Substitutions in a minibinder designed against a phage tail protein

The target is a phage tail protein, or possibly one domain of it, from a Bacteroidales bacterium. The binding site consists mainly of β-strands, with adjoining loops.

Target sequence: MDGTRVFQYQLTIKYGTKLIKGLKTTGLKIKPNYEEILLKEQEGDPEEELIDYDTEMSIAGDTWERAASEAATHEDFETLREAASSGVSVAFVYGRMSSGEKIVSGNAKLQDWSEDAGSEKKAGSWSGSMKAVKGTVVFGTYSG

Starting minibinder, 65 residues: SMSPKEFLIEMLKLMREDVEEAKDKEPYPVEIVAELGPGMNLEIVGEFSQEEAIAELDKALKELQ

Folding the sequences together gives this model.
Amino acid sequence: MDGTRVFQYQLTIKYGTKLIKGLKTTGLKIKPNYEEILLKEQEGDPEEELIDYDTEMSIAGDTWERAASEAATHEDFETLREAASSGVSVAFVYGRMSSGEKIVSGNAKLQDWSEDAGSEKKAGSWSGSMKAVKGTVVFGTYSG
Amino acid sequence: SMSPKEFLIEMLKLMREDVEEAKDKEPYPVEIVAELGPGMNLEIVGEFSQEEAIAELDKALKELQ
Repeated sequence: MDGTRVFQYQLTIKYGTKLIKGLKTTGLKIKPNYEEILLKEQEGDPEEELIDYDTEMSIAGDTWERAASEAATHEDFETLREAASSGVSVAFVYGRMSSGEKIVSGNAKLQDWSEDAGSEKKAGSWSGSMKAVKGTVVFGTYSG
Repeated sequence: SMSPKEFLIEMLKLMREDVEEAKDKEPYPVEIVAELGPGMNLEIVGEFSQEEAIAELDKALKELQ
């Protein structure tokens, strides 16, 4: 174990420069993004060309409050809630945050935000999807 | 930079190592979906036992390699 992973087998995500307080699970979707190529002389079905990959990270967690000492390193879910409603784009890094390890990075918009209320003795939960902005995605190596 | 396929292979290897080292008997949630082209499609979604998760990860690595 070499970092800030939520579960031993799970990769984690930085939202901007911070980890996410209460993050429990992450998921990854990578799909090709094809676009039709329409040529004026074309008589049959349109051809498709790979334009880029659509990269999306699912995230889910609990509404635990961060400690004051965590303010510089961890983001609260309330910031994510506001980002999801506003549609702002933010930098992300997803993967294993150790020097030399593989990551995917880019900018993403948070969408599909959902919260379930907790009980008197249990924090609520939240989930969302970070959809990467096309043209910003790099699959590479963590250097920090 | 590296290709999405290369990244996915390395990520799956790391996840496999972590699942193998886990001492927890709770289900292991996994959510990975990728469509990288013919013969390179992958979907691992569910809550697995340790052995089931390792089997799914091994199957995916075999398909990608």

Binder strand 1 pairs with the backbone of target L28 and I30, while binder helix 1 lies across target Y9, L11, L28, Y53, K102–V104 and F139. All structures and effects described here are computed predictions, evaluated at the interface, and none is a measurement. Each mutant is compared with the parent sequence, the best design up to that point.

Mutant 1 is E10A+D18N+A22M. In the starting binder, E10 and D18 of helix 1 rest on target K102 and Y9, respectively, and loop residue A22 grazes target Q8. The mutant underperforms in silico and is dropped. No reliable binding mode emerges, although removing acidic side chains near a basic part of the site may contribute.

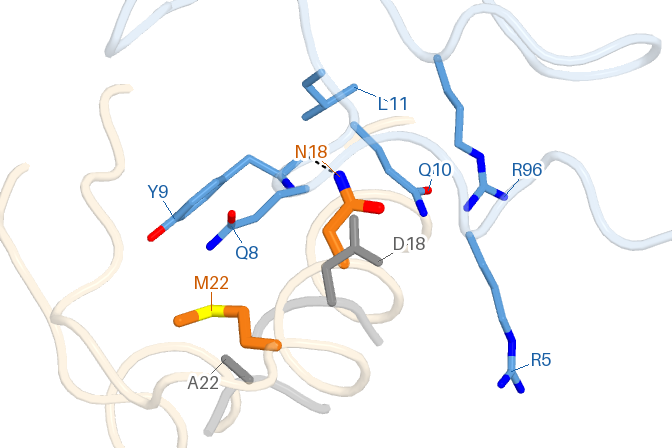
Binder substitutions D18N and A22M near target Q8, Y9 and R96, with old side chains in gray, new ones in orange and target residues in blue. The close-ups each come from a single predicted structure, whose polar contacts are dashed; the text follows the consensus of the predictions, so the two can differ.

Mutant 2, V19I+A22K+A34G, alters binder V19, which sits against target Y9, and binder A22 and A34, which only brush target Q8 and I30. The predicted effect is negative, and the parent sequence stays. The binder's placement is uncertain; glycine, a poor strand former, might loosen the pairing strand.

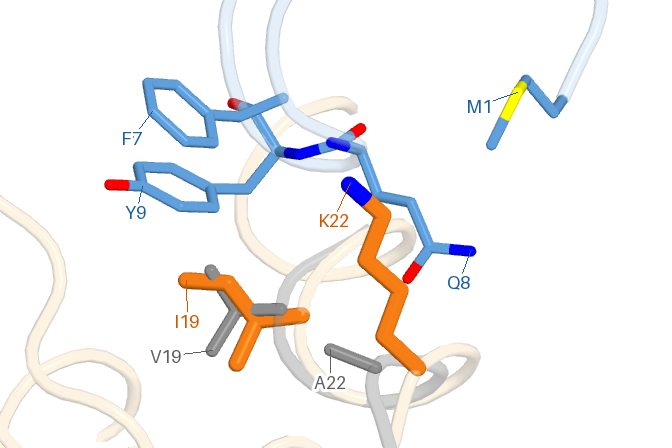
Binder A22K and V19I, superimposed on the parent pose, near target F7, Q8 and Y9.

Mutant 3 carries S3K+F7Y+E35V. Binder S3 skims target F139, binder F7 nestles against target K102–V104 and F139, and binder E35 pairs with target I30 beside K31 and P32. The combination is computed to be unfavorable and is discarded. The complex cannot be modelled with confidence, so a poor fit of the tyrosine hydroxyl in this largely nonpolar pocket is only a conjecture.

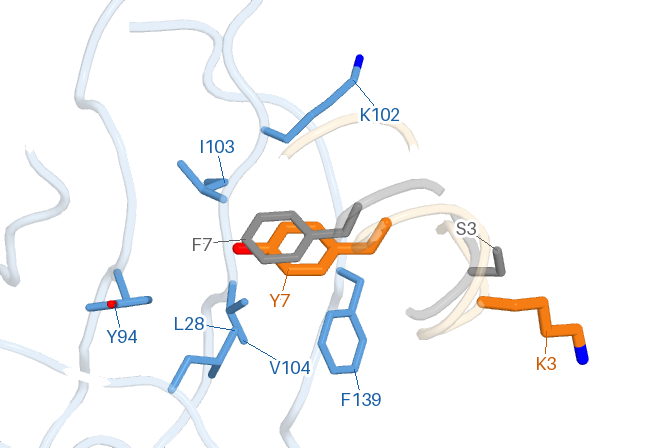
Binder F7Y and S3K with target L28, K102–V104 and F139.

Mutant 4, F7W+Y28F+L57I, changes the same pocket residue, along with binder Y28 (strand 1, against target Y9) and binder L57 (helix 2, off the interface). Predicted affinity increases greatly, and this becomes the parent sequence. Binder W7 reaches target L28 and hydrogen bonds to the backbone of target I103 and G140. Binder F28 stays on target Y9, and binder D24 now meets target F7. The indole, larger than a phenyl ring and bearing an NH donor, is the likeliest cause, though it is not tested alone.

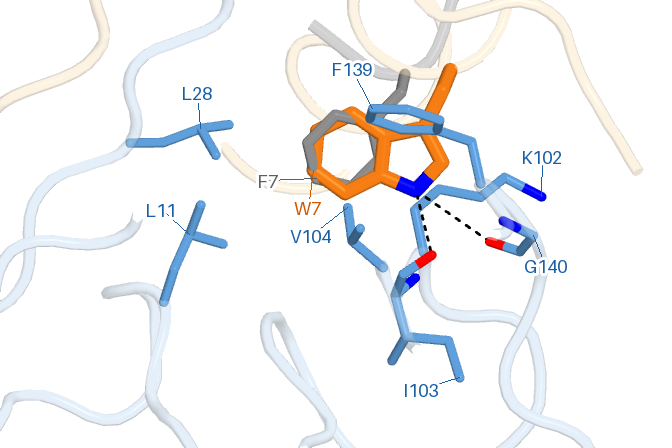
Binder F7W among target L28, K102, I103, F139 and G140.

Mutant 5 is P4A+D24E+F28Y. Binder P4, at the start of helix 1, contacts target I30, Y53 and F139, while binder D24 and F28 lie on target F7 and Y9. The mutant is predicted to be strongly deleterious and is not kept. Binder A4 loses target I30, and binder E24 and Y28 make only glancing contact with the target's N-terminal loop. These losses probably outweigh a new contact between binder L36 and target Y53.

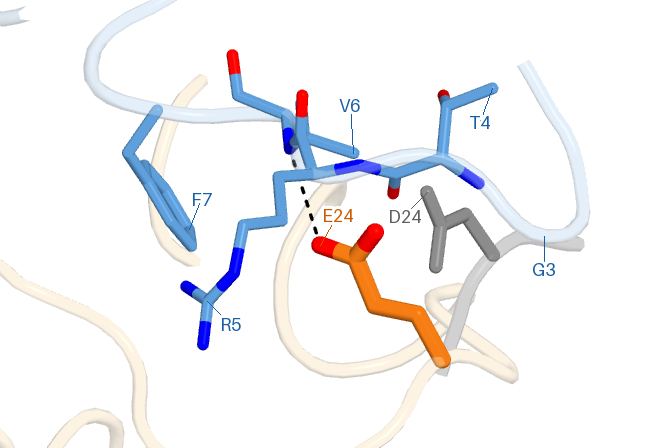
Binder D24E beside target R5, V6 and F7.

Mutant 6, L14H+F28L+E35V, replaces binder L14 (helix 1, on target E101 and K102), binder F28 (on target Y9) and binder E35 (salt-bridged to target K31). Predicted affinity decreases, leaving the parent sequence in place. Binder H14 hydrogen bonds to target E101 but leaves K102, and binder L28 keeps target Y9. Binder V35 preserves strand pairing without the salt bridge. Reduced contact with the target lysines may account for the decline.

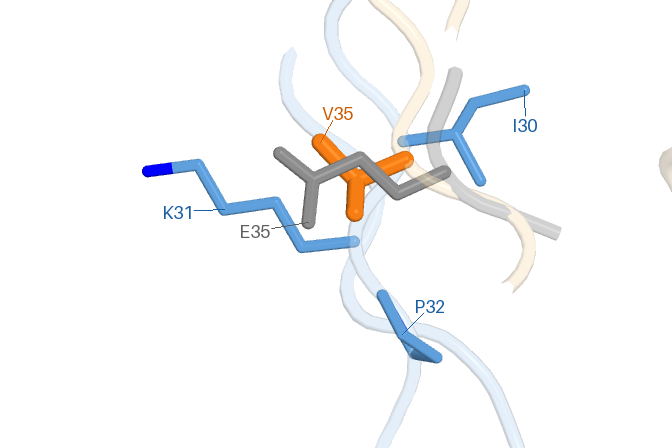
Binder E35V alongside target I30, K31 and P32.

Mutant 7, L14D+E31D, again changes binder L14, together with binder E31, which lies over target G27 and pairs with target L28. It is predicted to be neutral and is not adopted. Binder D14 forms a salt bridge with target K102 but also approaches target E101, so attraction and repulsion may cancel. Binder D31 retains the backbone pairing.

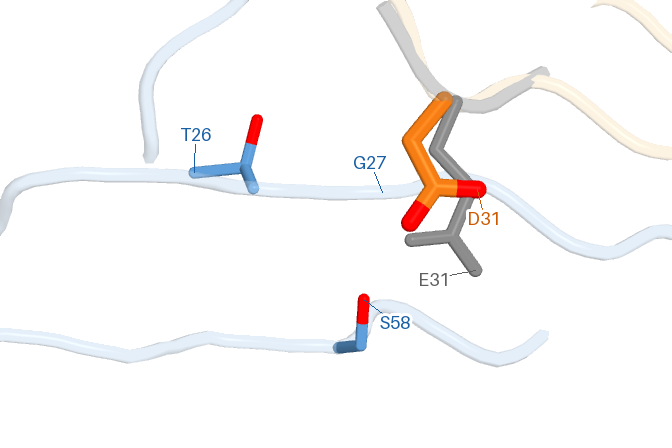
Binder E31D near target T26, G27 and S58.

Mutant 8, M40I+L42V, affects binder strand 2, where neither residue makes lasting contact with the target. It outperforms the parent sequence in silico and replaces it. The new residues also stay off the interface, but binder L36 gains contact with target I30. β-branched side chains suit strands and may steady the sheet, though the contacts offer no direct explanation.

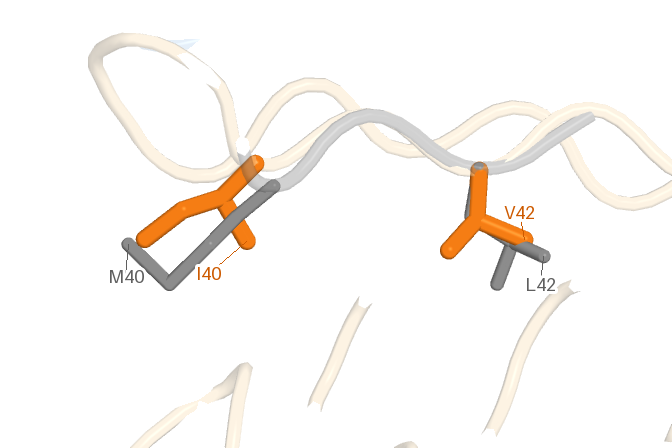
Binder M40I and L42V, with no target residue close enough to be drawn.

Mutant 9 is P4I+L14I+E35M. Binder P4 touches target Y53 and F139, binder L14 covers target E101 and K102, and binder E35 pairs with target I30 beside P32. The predicted effect is strongly negative, and the mutant is set aside. Binder I4 adds target I30, but binder I14 scarcely reaches its partners and binder M35 loses target P32. Weaker packing, and β-branching within a helix, are plausible causes.

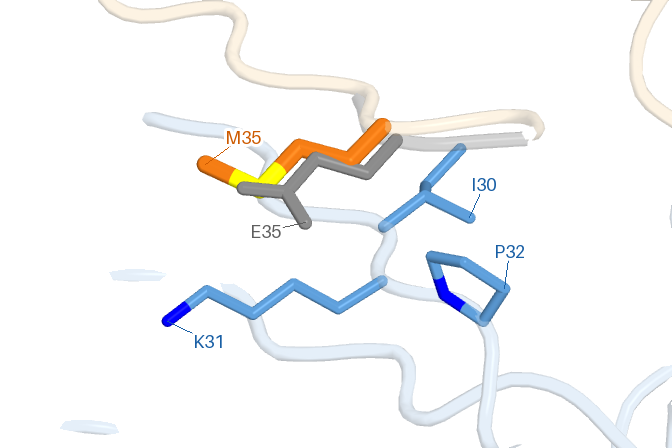
Binder E35M alongside target I30, K31 and P32.

Mutant 10, M11L+E17R, lies within helix 1, where binder M11 contacts target L11 and K102 and binder E17 has no stable target partner. Predicted affinity is essentially unchanged, so the parent sequence stands. The leucine keeps the methionine's contacts. Binder R17 bridges to target E101 but nears target R96, which may offset the gain.

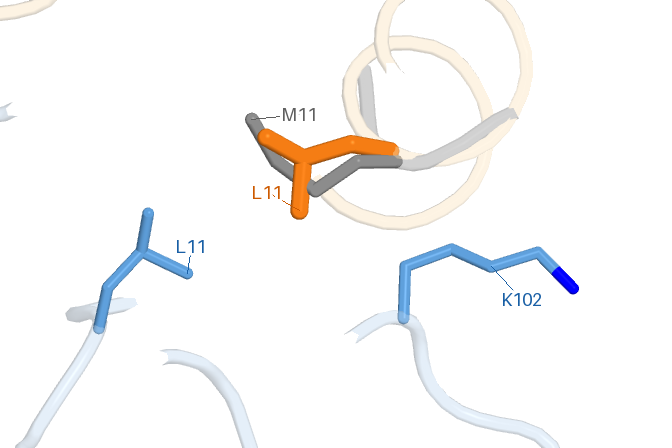
Binder M11L with target L11 and K102.

Mutant 11, P4F+P29Q, removes binder prolines that rest on target Y53 and F139 (position 4) and target T25 (position 29). It is computed to be highly unfavorable and is dropped. No dependable pose results. Phenylalanine may crowd the site, or the prolines may be needed for local backbone shape.

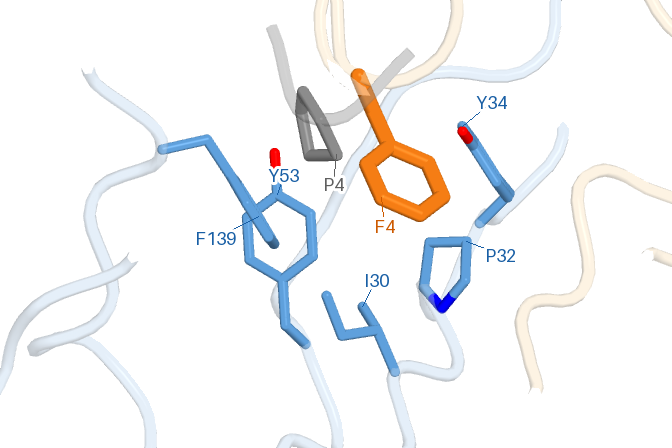
Binder P4F near target I30, Y53 and F139.

Mutant 12, L14I+E26R, alters binder L14, on target E101 and K102, and binder loop residue E26, which grazes target Y9. It underperforms markedly in silico and is not retained. Binder I14 contacts target R96 instead, binder R26 bridges to target D2 but approaches target R5, and binder W7 loses its hydrogen bond to target G140. As in mutant 9, isoleucine may seat the helix poorly, although neither mutant isolates it.

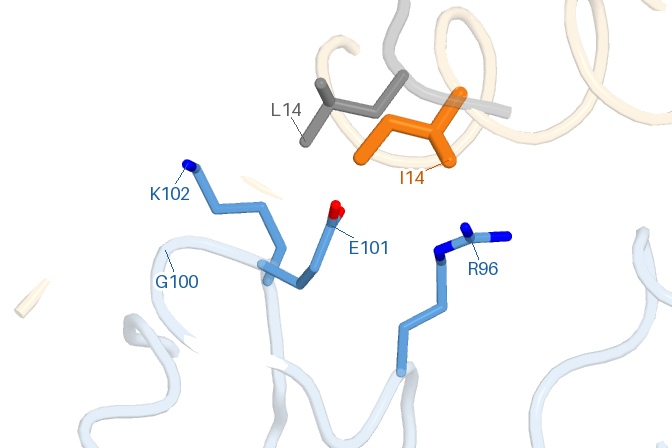
Binder L14I with target R96, E101 and K102.

Mutant 13 is W7V+P29T+A34L. Binder W7 fills the pocket, and binder P29 and A34 touch target T25 and I30. Predicted affinity decreases sharply, and the parent sequence stays. The binder shifts, and its V7 keeps only target K102 and F139, without the indole's hydrogen bonds. New contacts from binder T29 to target Y9 and binder L34 to target L28 apparently cannot compensate for an underfilled pocket.

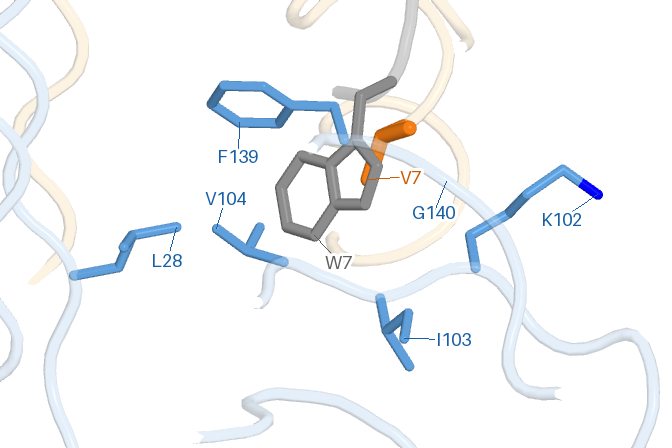
Binder W7V among target L28, K102–V104, F139 and G140.

Mutant 14, M15W+P38F, enlarges binder M15 (helix 1, on target L11) and binder P38 (in a loop, just reaching target Y34). The predicted effect is neutral, and neither substitution is kept. Binder W15 adds packing and a hydrogen bond to target Y9, and binder F38 finds target L50. Binder D18 and L36, however, lose target Y9 and I30, suggesting an even exchange.

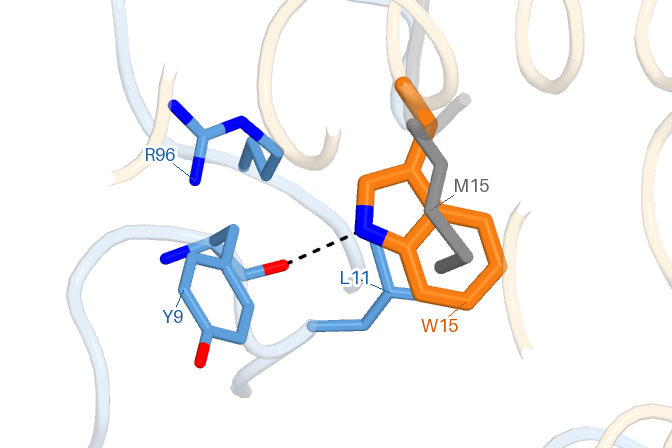
Binder M15W near target Y9, L11 and R96.

Mutant 15 is M11L+D18R+E31D. Binder M11 touches target L11 and K102, and binder E31 hydrogen bonds to target S58 besides pairing with target L28. Binder D18 lies on target Y9 and bridges to target R96, close to the like charge of target E101. The mutant is predicted to be beneficial and becomes the parent sequence. Binder R18 bridges to target E101 and still packs against target Y9 and R96, despite the latter's positive charge. Binder L11 contacts target Y9 and K102, and binder D31 keeps its pairing but loses target S58. Because M11L and E31D each appear in neutral mutants, D18R is the probable, though unisolated, contributor.

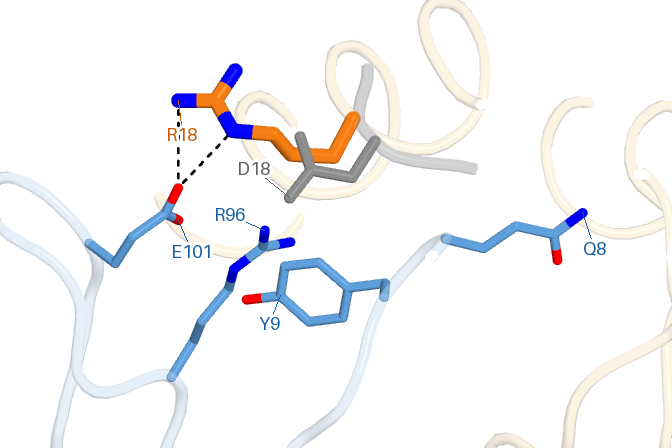
Binder D18R with target Y9, R96 and E101.

Mutant 16, W7R+L11P, replaces the binder's pocket tryptophan and its leucine on target Y9 and K102. It is predicted to be severely deleterious and is discarded. No credible complex is obtained, presumably because arginine brings charge into the pocket, proline disrupts helix 1, or both.

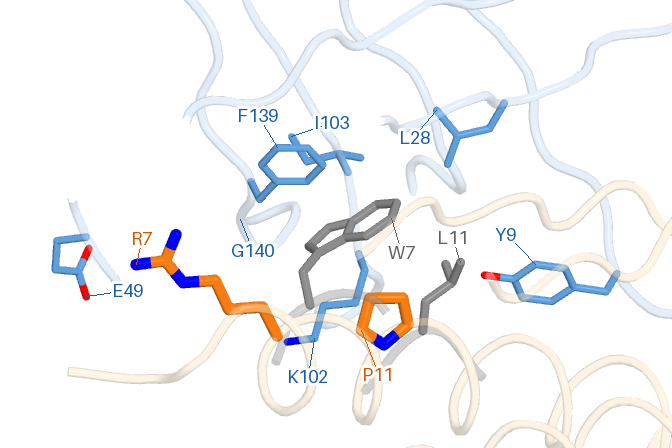
Binder W7R and L11P, superimposed on the parent pose, near target Y9, L28, K102 and F139.

The best design is mutant 15, which far outperforms the starting binder in silico and has a confidently predicted interface. It carries F7W+M11L+D18R+Y28F+E31D+M40I+L42V+L57I.

Final sequence: SMSPKEWLIELLKLMRERVEEAKDKEPFPVDIVAELGPGINVEIVGEFSQEEAIAEIDKALKELQ

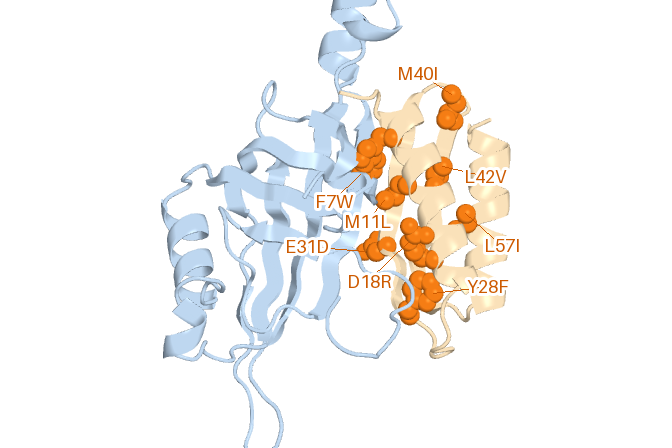
The whole final complex, with the target in pale blue, the binder in pale orange and side chains that differ from the start as orange spheres.

The predictions favor a binder that pairs a strand with target L28 and I30, through binder positions 31, 33 and 35, and anchors a helix with tryptophan at position 7, between target L28, K102–V104, F139 and G140. Along that helix they favor proline at 4 against target Y53 and F139, leucine or methionine at 11, leucine at 14 over target E101 and K102, and arginine at 18 spanning target Y9 and E101. Binder F28 and β-branched residues at 40 and 42 also accompany predicted gains. Although the evidence comes from combined substitutions, the predictions argue against small or charged residues at binder position 7, proline in mid-helix, isoleucine at 14, and replacement of binder P4, P29 or E35.